Nanobody design against phosphocarrier protein HPr

An arginine stands out from a helix of the phosphocarrier protein HPr from Planctomycetota, near a patch of valine and leucine side chains edged by aspartates. Here a nanobody is varied against this site, and each variant is compared with the working design, the best one so far. All structures and binding outcomes are computed predictions, and none comes from an experiment.

Target sequence, possibly one domain of the protein: MDKSATRRVVVSRPTGLHARPCVAVATMARRFRSKIKVRCHRQTVDASDVLQLLTLGAGQGTELVLLADGPDAEEALDALEQLFANDFVLPETFGKSAGGE

Starting nanobody: QVQLVESGGGSVQAGGSLRLSCAASGNTSSLNRMGWFRQGPGKEREGVASIKIGDGSTYYTDSVKGRFTISQDNAKNTIYLQMNSLKPEDTAMYFCAGTVLYPGGRYGPVPILYWGRGTQVTVSS

Folding the sequences together gives this model.
Amino acid sequence: MDKSATRRVVVSRPTGLHARPCVAVATMARRFRSKIKVRCHRQTVDASDVLQLLTLGAGQGTELVLLADGPDAEEALDALEQLFANDFVLPETFGKSAGGE
Amino acid sequence: QVQLVESGGGSVQAGGSLRLSCAASGNTSSLNRMGWFRQGPGKEREGVASIKIGDGSTYYTDSVKGRFTISQDNAKNTIYLQMNSLKPEDTAMYFCAGTVLYPGGRYGPVPILYWGRGTQVTVSS
């Protein structure tokens, strides 16, 4: 029932993990029942917490480890991996002009 | 909508202390996190400390652990940053930040991020 999953992702934005990406990550993470964390070097933060994500200060090229624990862990990390790959555009906005930083 | 107003900035000698305040007003009932960020001259904005409103759990960046303490006053929708043993590298504009969960989205509550205007802290050697 409870599952554990990990996934490696890279911050590809030139401006790094700024406010808009952090809001998108937190929004996506809150859609799942699993507890999701993000590790950057020695720091591990709650993926549903915009302020903690911002505190990582992850710049372009930074590798992050996504950790999920719960019944939908793999699905959660699949969604988050796609979010990192798609410039932090949430799926419900797909097909619209992607904007902002 | 939420407004965040910082106060308590100023100039101090290295080794000194300052206490910042950030008062939240407006539609604060779903305000769930608040925190402090700073931006030094020629640098990018970096996180300093944050607190979960209600249960009071805290998070600190390594460079301020043991020197800075974030706290909340539940009755006043206000957080504080007690800054001790200040160093010249702590010189920055300090911004209050907060998140509100807006209900009613198809997929549940959506976090919205608010920023204050900032308060300047200057630490001279």

Residues are numbered sequentially along each chain, without an antibody numbering scheme. At the start, the nanobody's CDR3 lies against target R30 and its helix, while framework F37 and W115 pack on target L54.

1. P111W and L113V change two CDR3 residues: P111 packs on target T27 and V50, and L113 on target A19. The variant is predicted to bind more weakly. W111 spreads across target V23, A26, R30 and V50, but V113 only grazes V50, and binder Y107 leaves target R31. Either substitution could be responsible.

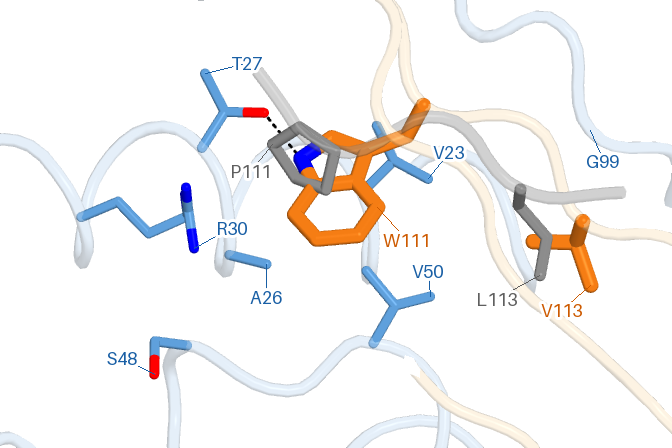
P111W and L113V near target V23, A26, T27, R30 and V50, with old side chains gray, new ones orange and target residues blue. The close-ups each come from a single predicted structure, whose polar contacts are dashed; some don't hold up in repeat predictions, and the text doesn't count them.

2. L101I alters a CDR3 residue resting on target R30, while P111S replaces the proline on target T27 and V50. Together they are predicted to impair binding. I101 still packs on R30, and S111 hydrogen-bonds to it but gives up the proline's packing. That polar bond may be poor compensation, though the two effects are not separated.

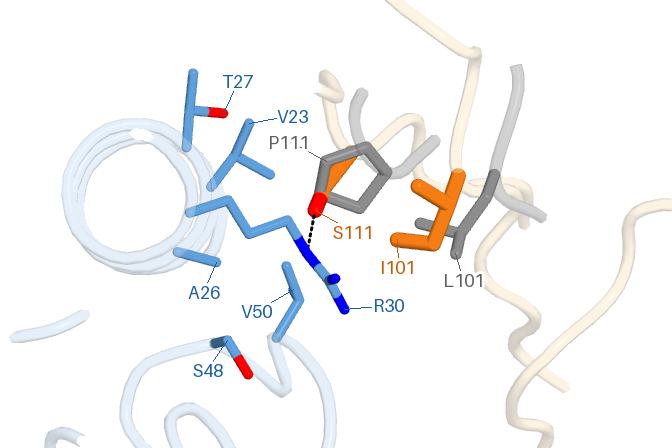
L101I and P111S beside target T27, R30 and V50.

3. G98Q adds a side chain to a CDR3 glycine with no lasting target contact. Weaker binding is predicted. The nanobody shifts, Q98 only brushes target F94, and contacts with target L51 and R31 are lost. There may be little room for a side chain here.

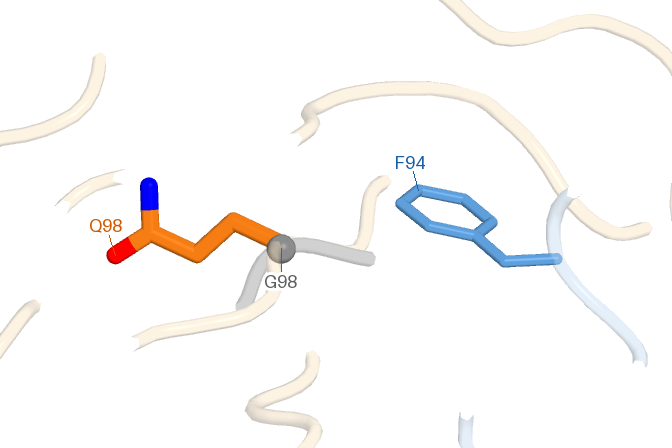
G98Q near target F94, with the old binder laid onto the new pose.

4. R33K changes a CDR1 arginine that packs on target D49 and L51 and salt-bridges to D49, while lying near the like charge of target R30. The lysine variant is predicted to bind more weakly. It keeps the salt bridge but loses the L51 contact, so preserving the charge is apparently not enough.

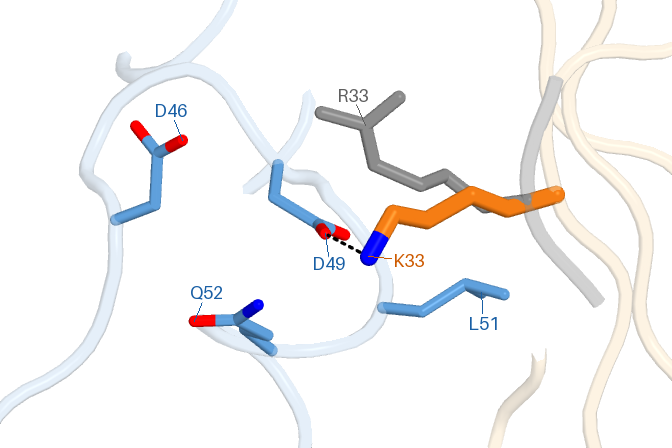
R33K among target D46, D49, L51 and Q52.

5. Y59R replaces a CDR2 tyrosine that hydrogen-bonds to target Q43 and packs on V45, Q52 and T55. This is predicted to impair binding. R59 hydrogen-bonds to the backbone of target T44 but packs only on Q52, and binder S50 loses target L51. A flexible, charged chain probably covers this surface less well than a ring.

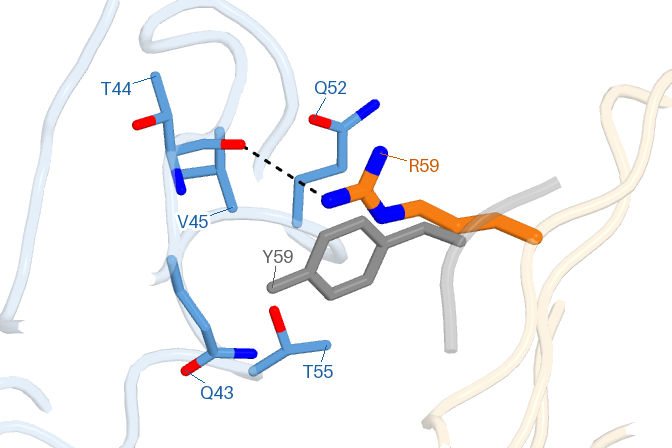
Y59R beside target Q43, T44, V45, Q52 and T55.

6. K52D reverses a CDR2 charge at the fringe of target D46 and D49, and T99E replaces a CDR3 threonine packed on target V50 and L51. The prediction is for weaker binding. E99 gains a salt bridge to target R30 and a hydrogen bond to the V50 backbone, while D52 makes no stable contact. Lost nonpolar packing, or an acid placed near two others, could outweigh these gains.

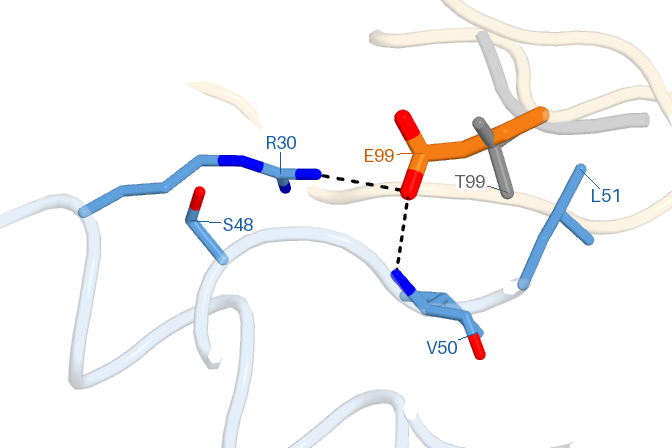
T99E with target R30, V50 and L51.

7. P109G removes a CDR3 proline that only skims target R30. Predicted binding is essentially unchanged, and the starting sequence remains the working design. The glycine backbone hydrogen-bonds to R30, while binder R33 loses target L51. The proline ring appears dispensable.

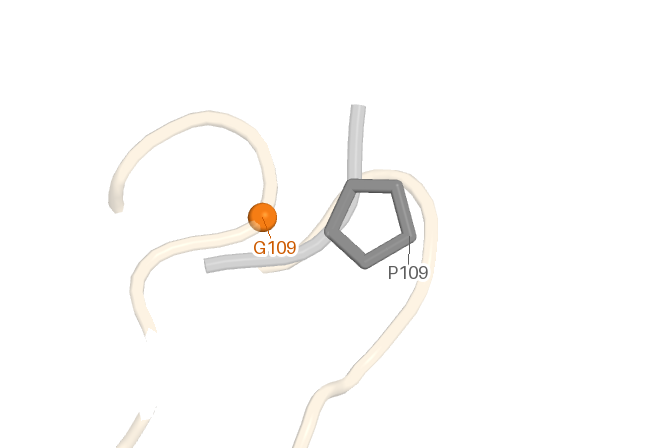
P109G, with no target residue close enough to be drawn.

8. N32H changes a CDR1 residue in marginal contact with target R30, and Y107R replaces a CDR3 tyrosine packed on target R31. The pair is predicted to bind more weakly. H32 remains marginal, whereas R107 brings a positive charge close to R31. Repulsion is a plausible cause, although it is not isolated.

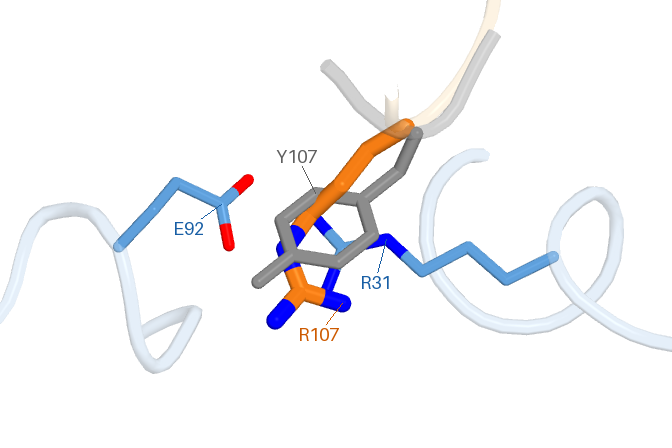
Y107R near target R31 and E92.

9. P109E returns to the proline at the edge of target R30. The substitution is predicted to improve binding and enters the working design. E109 forms a salt bridge with R30, although binder R33 and Y107 lose their packing on target L51 and R31. Since glycine makes no appreciable difference here, the gain probably comes from the charge pair.

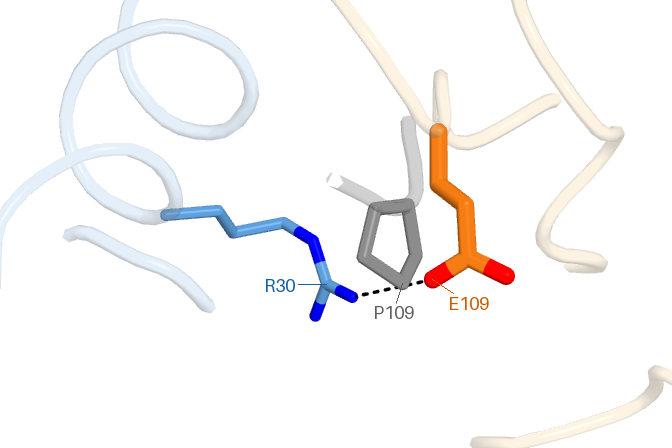
P109E beside target R30.

10. G98Y puts an aromatic ring on the CDR3 glycine, which now lightly touches target L51. The variant is predicted to bind far more weakly. Y98 finds no lasting target contact, and binder R33 regains L51. The contacts do not explain so large a loss, but the ring may disturb the base of the loop.

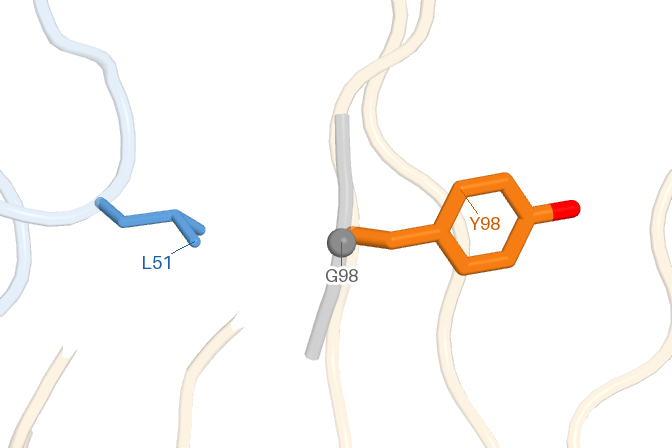
G98Y near target L51.

11. L113W enlarges a CDR3 leucine that now sits loosely against target A19, V50, L51 and L54. Binding is predicted to be severely impaired. The nanobody adopts a different pose, with W113 on target P91. Tryptophan is probably too bulky for the original arrangement.

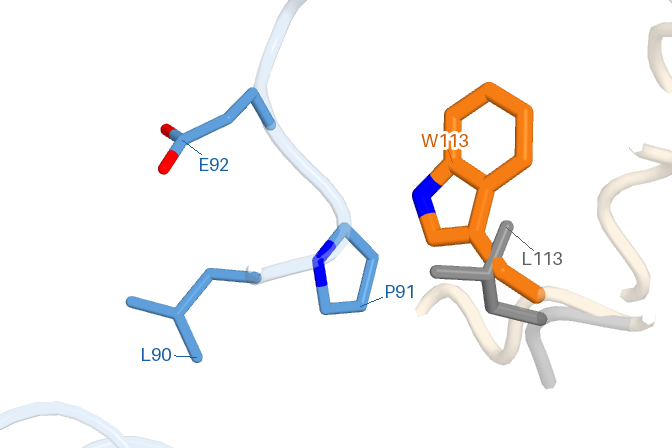
L113W near target L90, P91 and E92, with the old binder laid onto the new pose.

12. S50Y replaces a small CDR2 residue packed on target L51. It is predicted to impair binding. Y50 packs on and hydrogen-bonds to target Q52, but binder Y59 loses both Q52 and V45. Despite some packing gained elsewhere, the new ring seems to compete with its neighbor for the same surface.

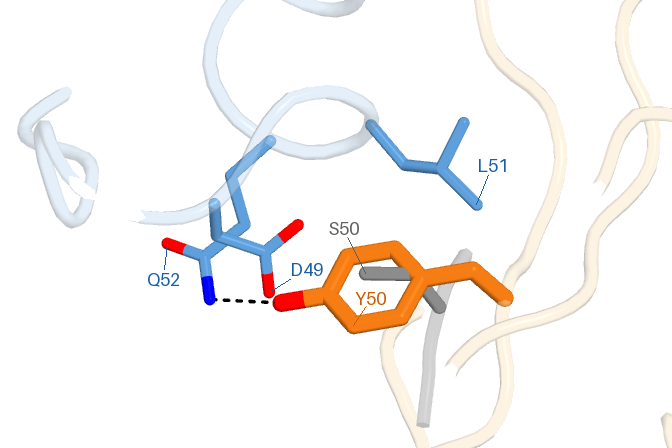
S50Y with target D49, L51 and Q52.

13. Y59H changes the CDR2 tyrosine on target Q43, V45, Q52 and T55, and P103L changes a CDR3 proline with no stable target contact. This variant is predicted to bind more tightly, and both substitutions are carried forward. H59 packs on Q52 and T55, keeping a ring where arginine does not, and binder R33 regains target L51. L103 makes no stable contact either. The contacts do not clearly explain the gain, and neither substitution can be credited alone.

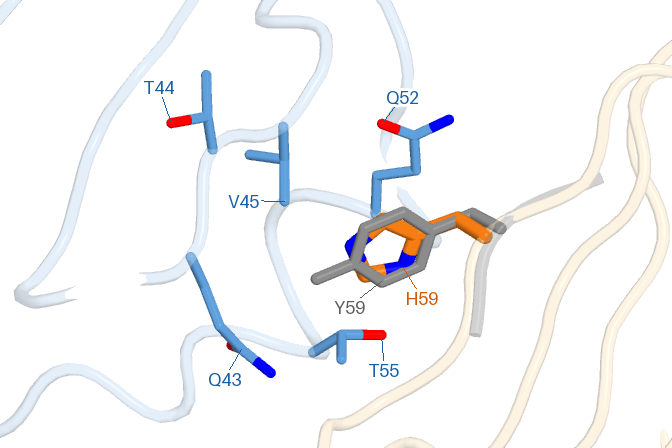
Y59H beside target Q43, V45, Q52 and T55.

14. G98N places a small polar side chain on the CDR3 glycine bordering target L51. Much weaker binding is predicted. N98 still only grazes L51, and the pose shifts. With glutamine and tyrosine also disfavored, this position likely needs glycine's small size or backbone freedom.

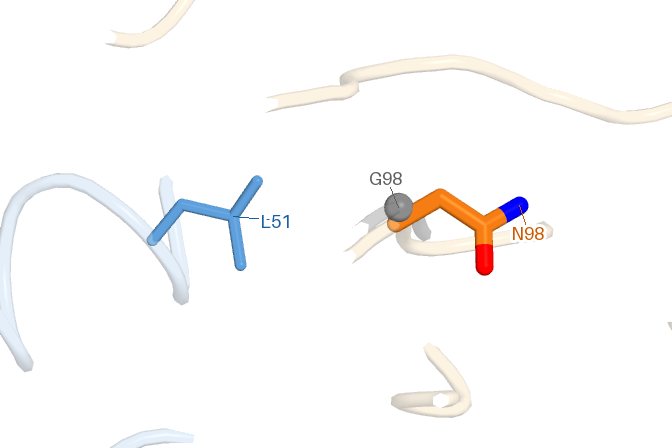
G98N near target L51.

15. G108V changes another CDR3 glycine, in slight contact with target R31. The variant is predicted to bind more weakly. V108 packs on target F94, but binder Y107 loses the packing it has by now on target L90 and F94. The valine apparently makes its contact at the tyrosine's expense.

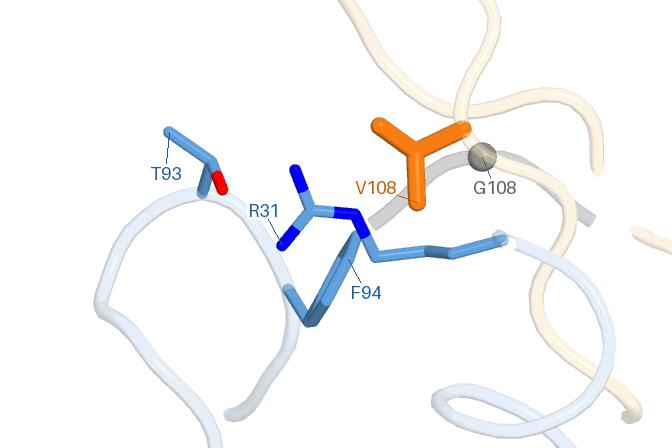
G108V near target R31, T93 and F94.

16. R33A removes the CDR1 arginine that salt-bridges to target D49 and packs on L51 near R30, while L113I reshapes the CDR3 leucine loosely touching target A19, V50, L51 and L54. The pair is predicted to improve binding, and both join the working design. A33 makes only slight contact, but binder K52 takes over the D49 salt bridge. I113 packs on target V23 and V50, and binder T99 regains V50. Closer nonpolar packing may help, as may removing a positive charge near R30, which lysine would retain. Their shares are unknown.

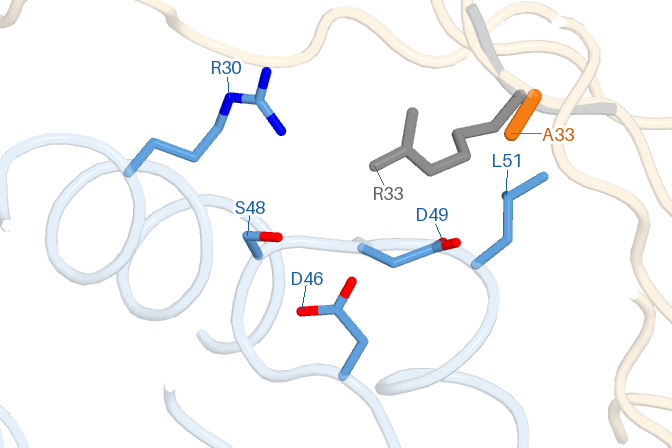
R33A among target R30, D46, D49 and L51.

17. S50M lengthens the CDR2 serine that packs on target L51. It is predicted to bind far more weakly. No reliable pose emerges, so its contacts cannot be interpreted. Together with the tyrosine result, this suggests that space here is limited.

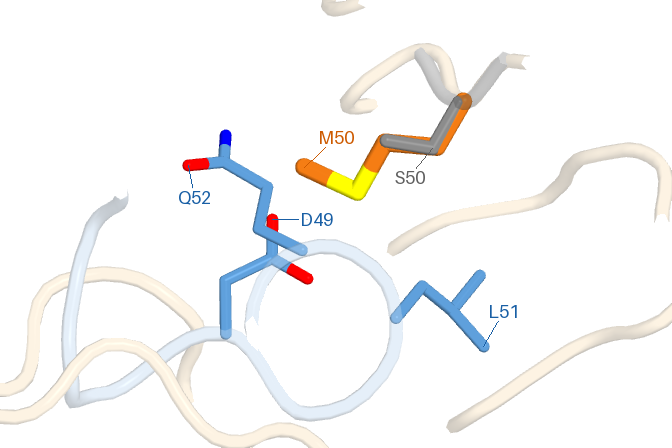
S50M near target D49, L51 and Q52, with the variant laid onto the earlier design's pose.

The best design overall is variant 16, which carries R33A, Y59H, P103L, P109E and L113I. It is predicted to bind far more tightly than the start, and its interface is modelled with confidence.

Final nanobody: QVQLVESGGGSVQAGGSLRLSCAASGNTSSLNAMGWFRQGPGKEREGVASIKIGDGSTHYTDSVKGRFTISQDNAKNTIYLQMNSLKPEDTAMYFCAGTVLYLGGRYGEVPIIYWGRGTQVTVSS

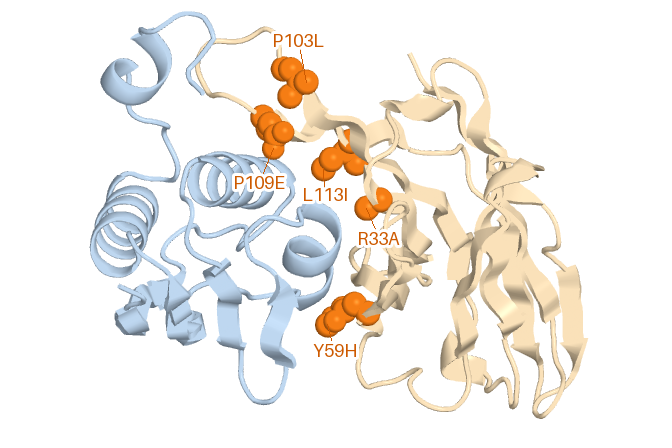
The final complex, with the target pale blue, the binder pale orange and side chains that differ from the start as orange spheres.

The predictions favor close packing on the target's nonpolar patch of V23, V50, L51 and L54, supplied by binder F37, S50, T99, P111 and I113. Around it, they favor complementary charges: binder E109 pairs with target R30, the one gain traced to a single substitution, and binder K52 pairs with target D46 and D49. Rings suit the flanks, with binder H59 on target V45, Q52 and T55, and binder Y107 on target T27, L90 and F94.

On the binder, the predictions favor keeping glycine at 98 and 108, a small residue at 50 and a medium-sized aliphatic one at 113. They disfavor bulk at those positions and, less certainly, positive charge close to target R30 or R31 and polar contacts gained at the cost of existing packing.